User: The target is a CBS domain-containing protein from Aeromonas.

Target sequence: MRVAEMMSPAPIAVGVEDPLSQLSELLQSVTFHHFPVLAGGELVGVIKDTDIYRAMVLQGDTGAPLIASQIMTSHPITVGARMSVQSAANLMLSEGVSCLPVLDNAELIGIVTWKDMLKACVESDCFQG

Starting binder: LIEEDERMRRGIPRRVKRLLKARKAGDPKAREMAEGTLEYIDLHHRMERKFIKQLVDMINEKNGLPPPNQ

The two are predicted to dock like this:
Amino acid sequence: MRVAEMMSPAPIAVGVEDPLSQLSELLQSVTFHHFPVLAGGELVGVIKDTDIYRAMVLQGDTGAPLIASQIMTSHPITVGARMSVQSAANLMLSEGVSCLPVLDNAELIGIVTWKDMLKACVESDCFQG
Amino acid sequence: LIEEDERMRRGIPRRVKRLLKARKAGDPKAREMAEGTLEYIDLHHRMERKFIKQLVDMINEKNGLPPPNQ
């Protein structure tokens, strides 16, 4: 099984200048926990729900709002659409990440998470299509 | 694993909401609440790493061949 077959396609992305308040509102309207960050259509980072909550705790009631570029993990580890589930899972563990943006011809086409992989392994054989 | 992770995650926004309310009210315990919330987020991160390792072990076991052919 390849990551493109089990990933979350067409993810909701955020912009590098999107404010923390907008990010926190987005969390209330969705059920997923990660957001790619785009600059001019290019993937530049990833934000997890816990990154947003941590920023809210650390910022407090300060006057200067944080924006996505200040919260995100820059230069995210990415994978190609044809990478195997096994290779992607090992990469998550070795790189210390819980999700991997999926690129095809430099285009962001989805995000694969450890939960996506677990669901696929429980509901079907990971290696048979 | 997924249900356990989601249960822990739901505790985070609950704690953040309480913290923000305490800050608006000027509650002197807000600083302690913020520290506790950060510790809880860190705990969730550590548990998530354990879940990922369990997933990787499971995938490798299904793909890993026992050594019958040497």
């Amino acid at each position: 099984m390849r990551v493109a077959e089990m990933m979350s396609p067409a993810p909701i992305a955020v912009g590098v200048e999107d404010p923390l308040s907008q990010l926190s509102e987005l969390l209330q309207s969705v059920t997923f926990h990660h957001f790619p960050v785009l600059a001019g259509g290019e993937l530049v980072g990833v934000i997890k729900d816990t990154d947003i909550y941590r920023a809210m705790v650390l910022q407090g009631d300060t006057g200067a709002p944080l924006i996505a570029s200040q919260i995100m993990t820059s230069h995210p580890i990415t994978v190609g659409a044809r990478m195997s589930v096994q290779s992607a899972a090992n990469l998550m563990l070795s790189e210390g990440v819980s999700c991997l943006p999926v690129l095809d011809n430099a285009e962001l086409i989805g995000i694969v998470t450890w939960k996506d992989m677990l669901k696929a392994c429980v509901e079907s054989d990971c290696f048979q299509g | 694993l997924i249900e356990e992770d989601e249960r822990m995650r739901r505790g985070i926004p609950r704690r953040v909401k309480r913290l923000l309310k305490a800050r608006k009210a000027g509650d002197p315990k807000a600083r302690e609440m913020a520290e506790g919330t950060l510790e809880y987020i860190d705990l969730h991160h550590r548990m998530e790493r354990k879940f990922i390792k369990q997933l990787v072990d499971m995938i490798n076991e299904k793909n890993g061949l026992p050594p019958p052919n040497q």

Expert: All structures and binding effects here are computational predictions, with no experimental measurements behind them.

User: In the first round, the binder takes K to E at position 21 and R to D at position 31. What happens?

Expert: Predicted binding is about the same, so the starting design remains the running best. Neither position, in the first and second helix respectively, keeps steady contact with the target before or after, which probably explains why reversing their charges matters so little.

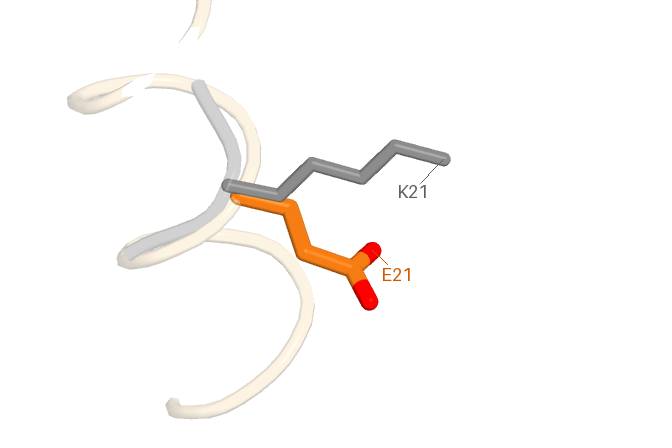
K to E at position 21, with the old side chain gray and the new one orange; target residues, blue in close-ups, are too distant to appear here. The close-ups each come from a single predicted structure, whose polar contacts are dashed; some don't hold up in repeat predictions, and the text doesn't count them.

User: What about L to S at position 38, R to Y at position 49 and I to P at position 52?

Expert: That is a predicted loss, and the replacements are dropped. Originally, binder L38 rests against target V57 and L58, binder R49 hydrogen-bonds to the backbone of target L93 and V97, and binder I52 nestles among target L93, S98 and W114. The variant cannot be placed reliably. Proline may disrupt the second helix, but its effect is not isolated.

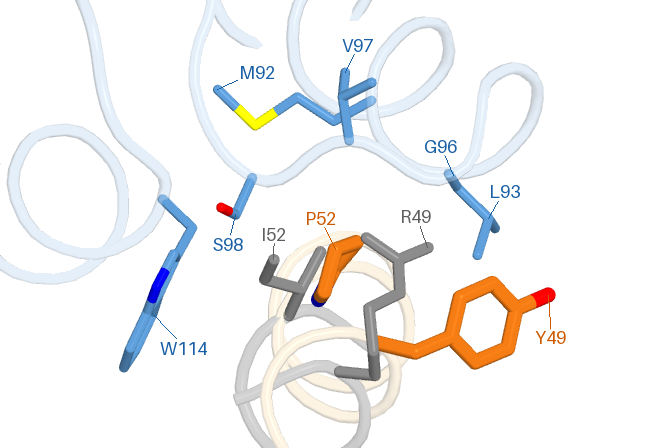
I to P at position 52 and R to Y at position 49, with target L93, V97 and W114.

User: And H to R at position 44 with R to K at position 49?

Expert: The prediction hardly moves, and neither is kept. Binder H44 only grazes target T50, whereas arginine forms a salt bridge with target D49. However, it also approaches the like-charged target K115, and binder R9 loses its own bridge to that aspartate. Lysine at 49 gives up the backbone hydrogen bonds. These effects may cancel.

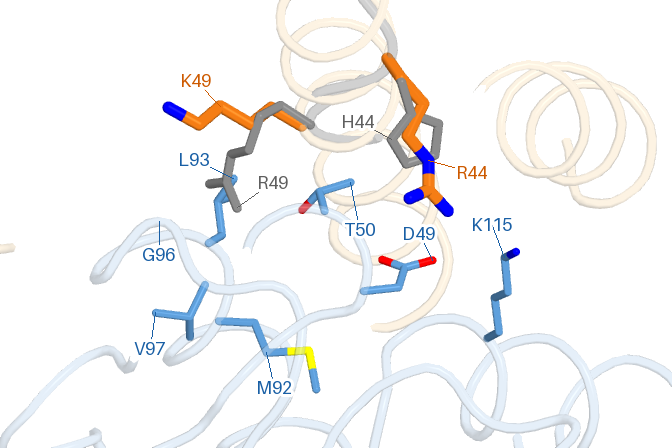
R to K at position 49 and H to R at position 44, with target D49, T50, V97 and K115.

User: How do R to K at position 46 and N to S at position 63 fare?

Expert: Predicted binding holds level, leaving the running best as it is. Position 46 has no lasting target contact with either side chain. At the end of the second helix, serine preserves the asparagine's hydrogen bond to target Q86.

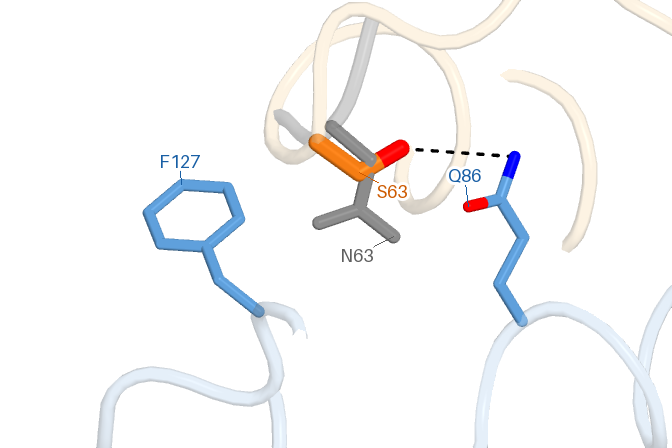
N to S at position 63, with target Q86 and F127.

User: Suppose we take P to M at position 13, L to D at position 19 and R to K at position 49.

Expert: No real change is predicted, so none carries forward. Methionine lies against target Y53 as proline does. Aspartate loses most of leucine's contact with target V57, though binder V16 now reaches that valine. Lysine again lacks arginine's backbone hydrogen bonds, which suggests they are dispensable.

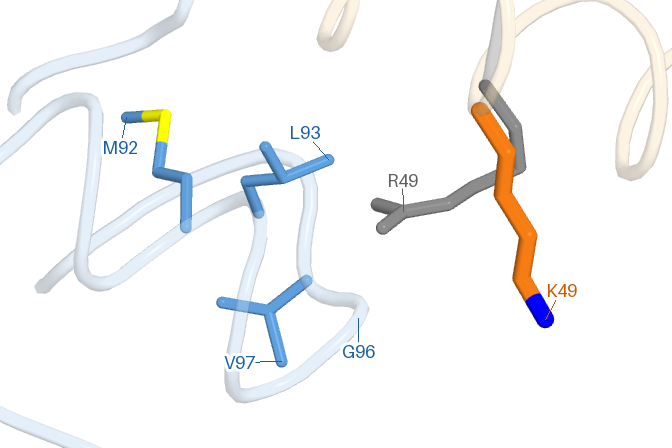
R to K at position 49, with target L93, G96 and V97.

User: What comes of L to Y at position 19 and I to D at position 52?

Expert: The pair gives a predicted loss and is set aside. Tyrosine keeps the contact with target V57 and adds a hydrogen bond to its backbone, while binder R23 loses one there. Aspartate at 52 still meets target L93 but no longer S98 or W114. A charge in this largely hydrophobic patch is the likelier cause, though the two are not tested separately.

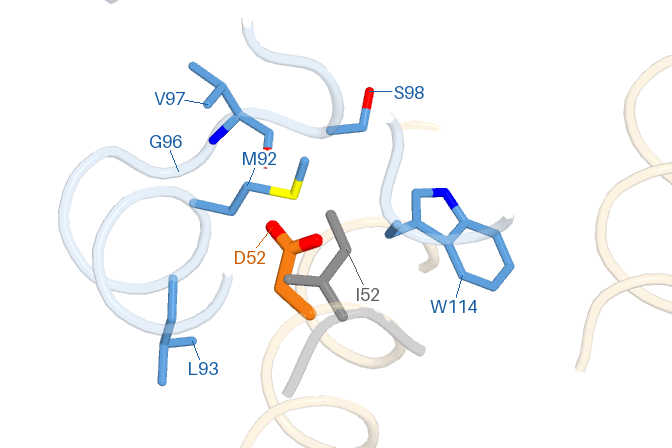
I to D at position 52, with target L93, S98 and W114.

User: Next is R to A at position 31 with N to K at position 63.

Expert: The result is a predicted tie, and the starting design stays. Position 31 remains off the interface. Lysine at 63 retains the hydrogen bond to target Q86 and adds one to the backbone of target G129, at the chain's end, without evident benefit.

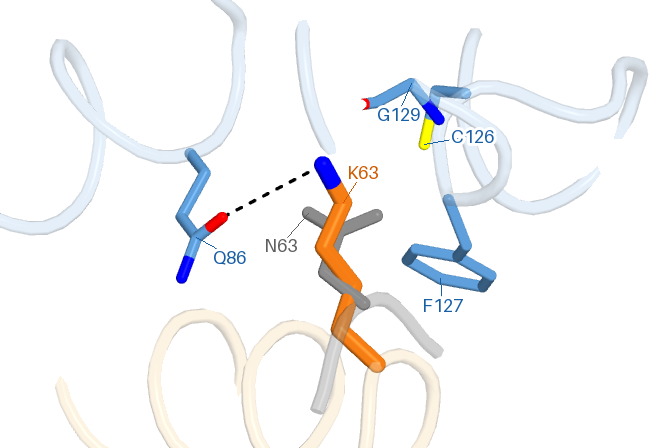
N to K at position 63, with target Q86, F127 and G129.

User: What about R to T at position 9, V to W at position 16 and R to F at position 23?

Expert: A loss is predicted, so these first-helix replacements are discarded. In the running best, binder R9 pairs with target D49, binder V16 fits against target Y53 and M56, and binder R23 hydrogen-bonds to the backbone of target V57. The variant has no dependable binding arrangement. Tryptophan may crowd the valine's site, or the arginines' polar contacts may be missed.

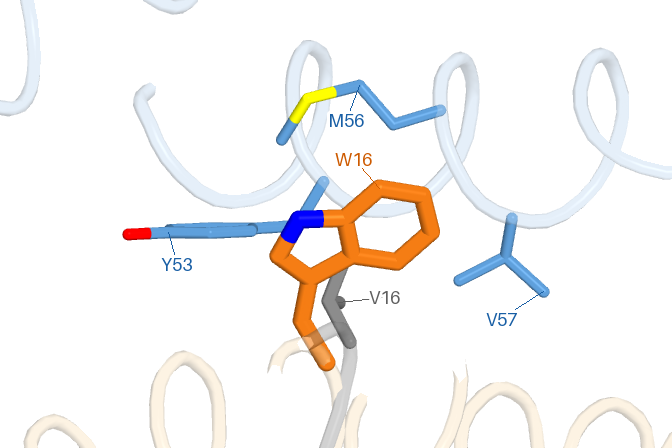
V to W at position 16, with target Y53, M56 and V57.

User: And L to M at position 1 with L to Y at position 38?

Expert: Predicted binding is essentially unchanged, and both are left behind. Methionine loses leucine's contact with target L118. Tyrosine at 38 stays against target V57 and trades L58 for R54, so its ring seems an adequate substitute for leucine.

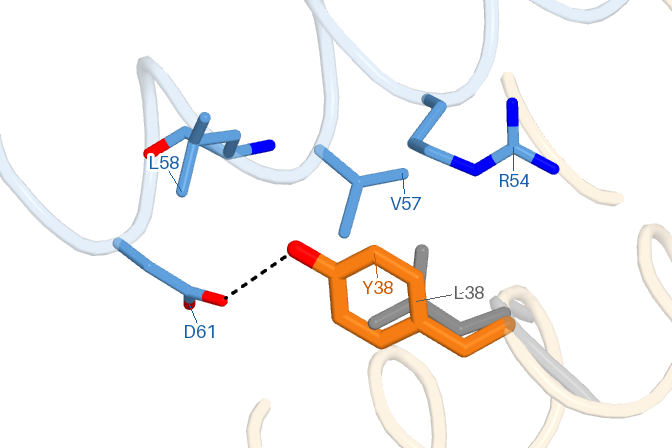
L to Y at position 38, with target R54, V57 and L58.

User: What happens with H to F at position 44 and F to G at position 51?

Expert: This is a predicted gain, and the variant becomes the running best. Phenylalanine at 44 settles against target T50, which histidine only brushes, and neighbouring binder H45 now hydrogen-bonds to that threonine. Glycine at 51 surrenders most of the contact with target W114, and binder E48 loses its salt bridge to target K48. Closer packing around the threonine may outweigh those costs, but neither replacement can be credited alone.

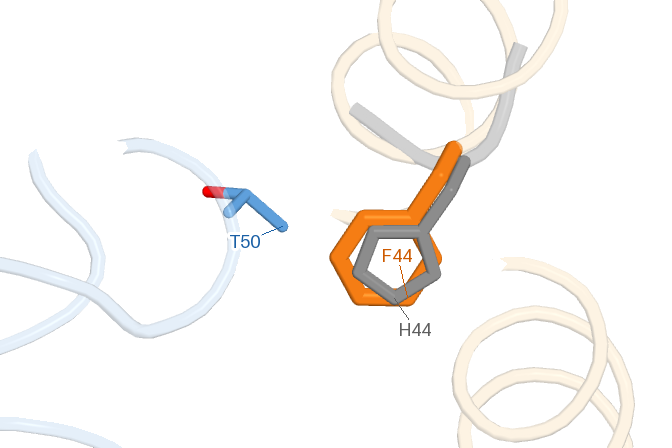
H to F at position 44, with target T50.

User: From that design, what do L to R at position 1 and E to N at position 6 do?

Expert: They make no appreciable predicted difference and are not retained. Arginine leaves target W114 and L118, both touched by the leucine. Asparagine hydrogen-bonds to target K115, which glutamate only skims in this design, perhaps offsetting the lost packing.

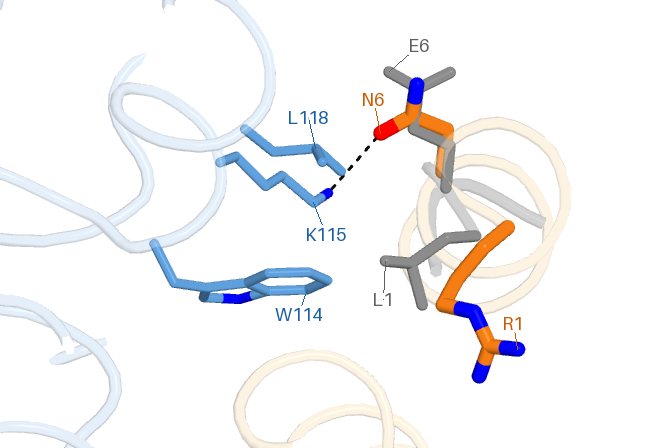
L to R at position 1 and E to N at position 6, with target W114, K115 and L118.

User: How about R to Y at position 23, I to A at position 41 and E to K at position 48?

Expert: The predicted loss is large, and the running best stands. Beforehand, binder R23 bonds to the backbone of target M56 and V57 and pairs with target D61. Binder I41 lies against target T50, Y53 and R54, and binder E48 hydrogen-bonds to target W114. No trustworthy placement emerges for the variant. Plausibly, alanine leaves a gap, tyrosine cannot reproduce arginine's bonds, and lysine is repelled by target K48, but their shares are unknown.

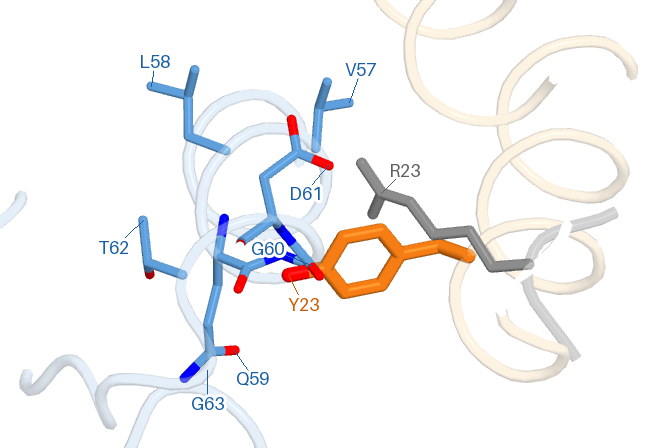
R to Y at position 23, with the variant laid onto the earlier design's pose near target V57, G60 and D61.

User: What of K to R at position 24, N to R at position 60 and P to V at position 68?

Expert: Together they bring a predicted gain, and all enter the running best. Position 24 stays clear of the target, and arginine at 60 loses asparagine's hydrogen bond to target Q86. In the binder's tail, valine reaches target L93, where proline has no steady contact. That added hydrophobic packing could explain the result, although it is not isolated.

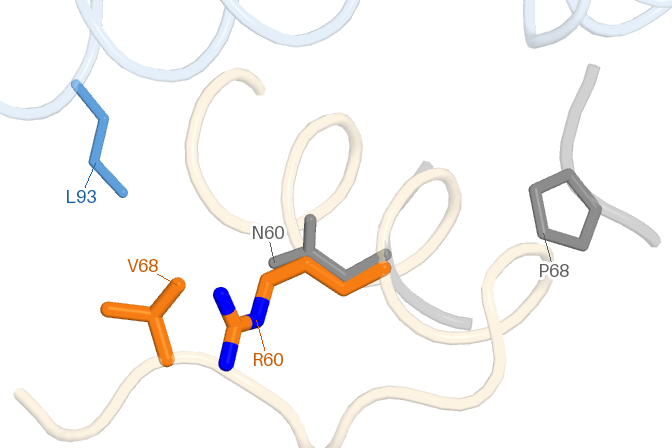
P to V at position 68 and N to R at position 60, with target L93 and the old binder laid onto the new pose.

User: Now take V to Y at position 56 and V to Y at position 68.

Expert: The outcome is a predicted loss, so both valines stay. Tyrosine at 56 keeps the contacts with target A89 and L93 and adds a hydrogen bond to target N90. Tyrosine at 68 still touches target L93. The contacts do not explain the loss, though the rings may be too bulky together.

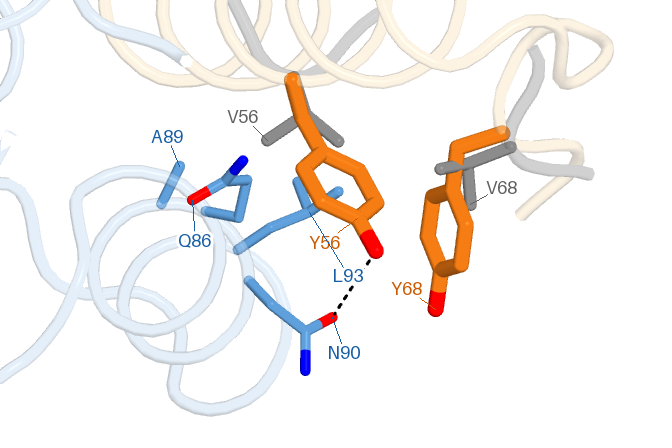
V to Y at positions 56 and 68, with target A89, N90 and L93.

User: And P to A at position 13, H to E at position 45 and N to L at position 63?

Expert: Predicted binding stays about level, and the set is not adopted. Alanine preserves the contact with target Y53, and leucine sits closer than asparagine to target Q86 and F127. Glutamate keeps histidine's hydrogen bond to target T50 and adds salt bridges to target K48 and R54. The cost of shedding water from these charges may cancel their attraction.

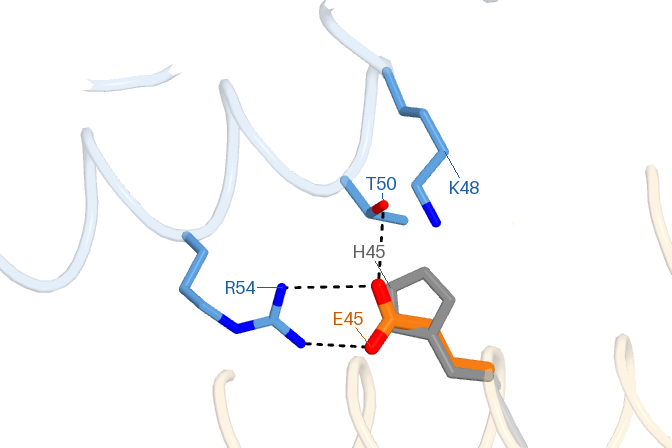
H to E at position 45, with target K48, T50 and R54.

User: What follows from L to Y at position 1, E to T at position 6 and L to F at position 65?

Expert: They yield a predicted loss and are dropped. Tyrosine loses leucine's hold on target W114 and L118, threonine gains a hydrogen bond to target K115, and phenylalanine just reaches target Q86 from a previously uninvolved loop position. Similar contact changes at positions 1 and 6 are neutral in round 11, so the cause is unclear.

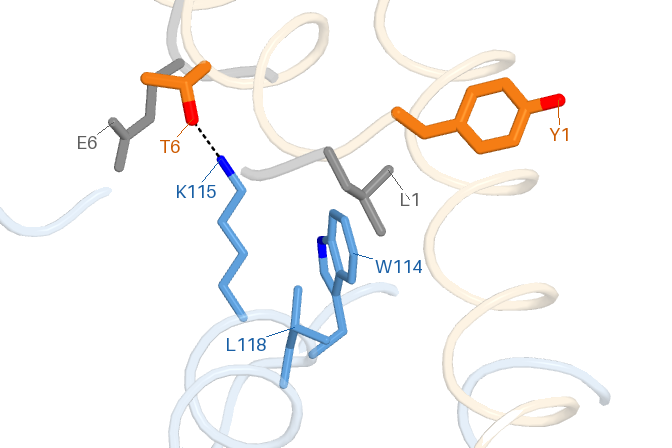
L to Y at position 1 and E to T at position 6, with target W114, K115 and L118.

User: What about L to M at position 1 with L to K at position 38?

Expert: Here too a loss is predicted, and the running best is unchanged. Methionine slips off target W114 and L118. Lysine at 38 keeps only target V57, losing R54 and L58. Since the same methionine is tolerated alongside tyrosine in round 9, suspicion falls on lysine, whose charge suits neither a hydrophobic patch nor a nearby arginine.

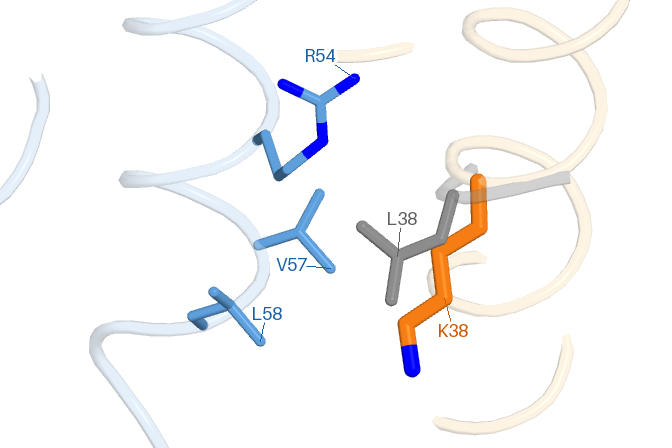
L to K at position 38, with target R54, V57 and L58.

User: Which design is best overall, and what does this target want?

Expert: The round 13 design, which also carries the round 10 replacements, is best, with a large predicted gain over the start and a confidently modelled interface.

Final binder: LIEEDERMRRGIPRRVKRLLKARRAGDPKAREMAEGTLEYIDLFHRMERKGIKQLVDMIREKNGLPPVNQ

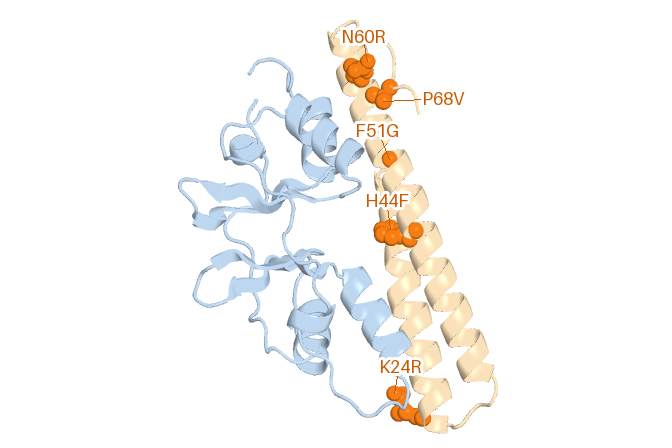
The whole final complex, with the target pale blue, the binder pale orange and side chains that differ from the start as orange spheres.

The predictions favor hydrophobic coverage of two target patches. Binder I12, V16, L38 and I41 cover the helix bearing target Y53 and V57, with binder F44 against target T50. Binder I52, L55, V56 and V68 cover the surface around target A89, L93 and W114, while binder I2 and M58 meet target L118. Position 38 accepts leucine or tyrosine, and compact side chains appear preferable at 56 and 68.

Polar support comes from binder D5, R9 and D42, paired with target K115, D49 and R54 respectively, and from binder R23 bonding to the target's backbone. Binder positions 13, 31 and 63 seem permissive, and extra salt bridges bring no clear predicted gain.

Because replacements come in groups, the cautions are inferences. The predictions favor avoiding proline or aspartate at 52, serine or lysine at 38 and tryptophan at 16, and preserving the combination of binder R23, I41 and E48.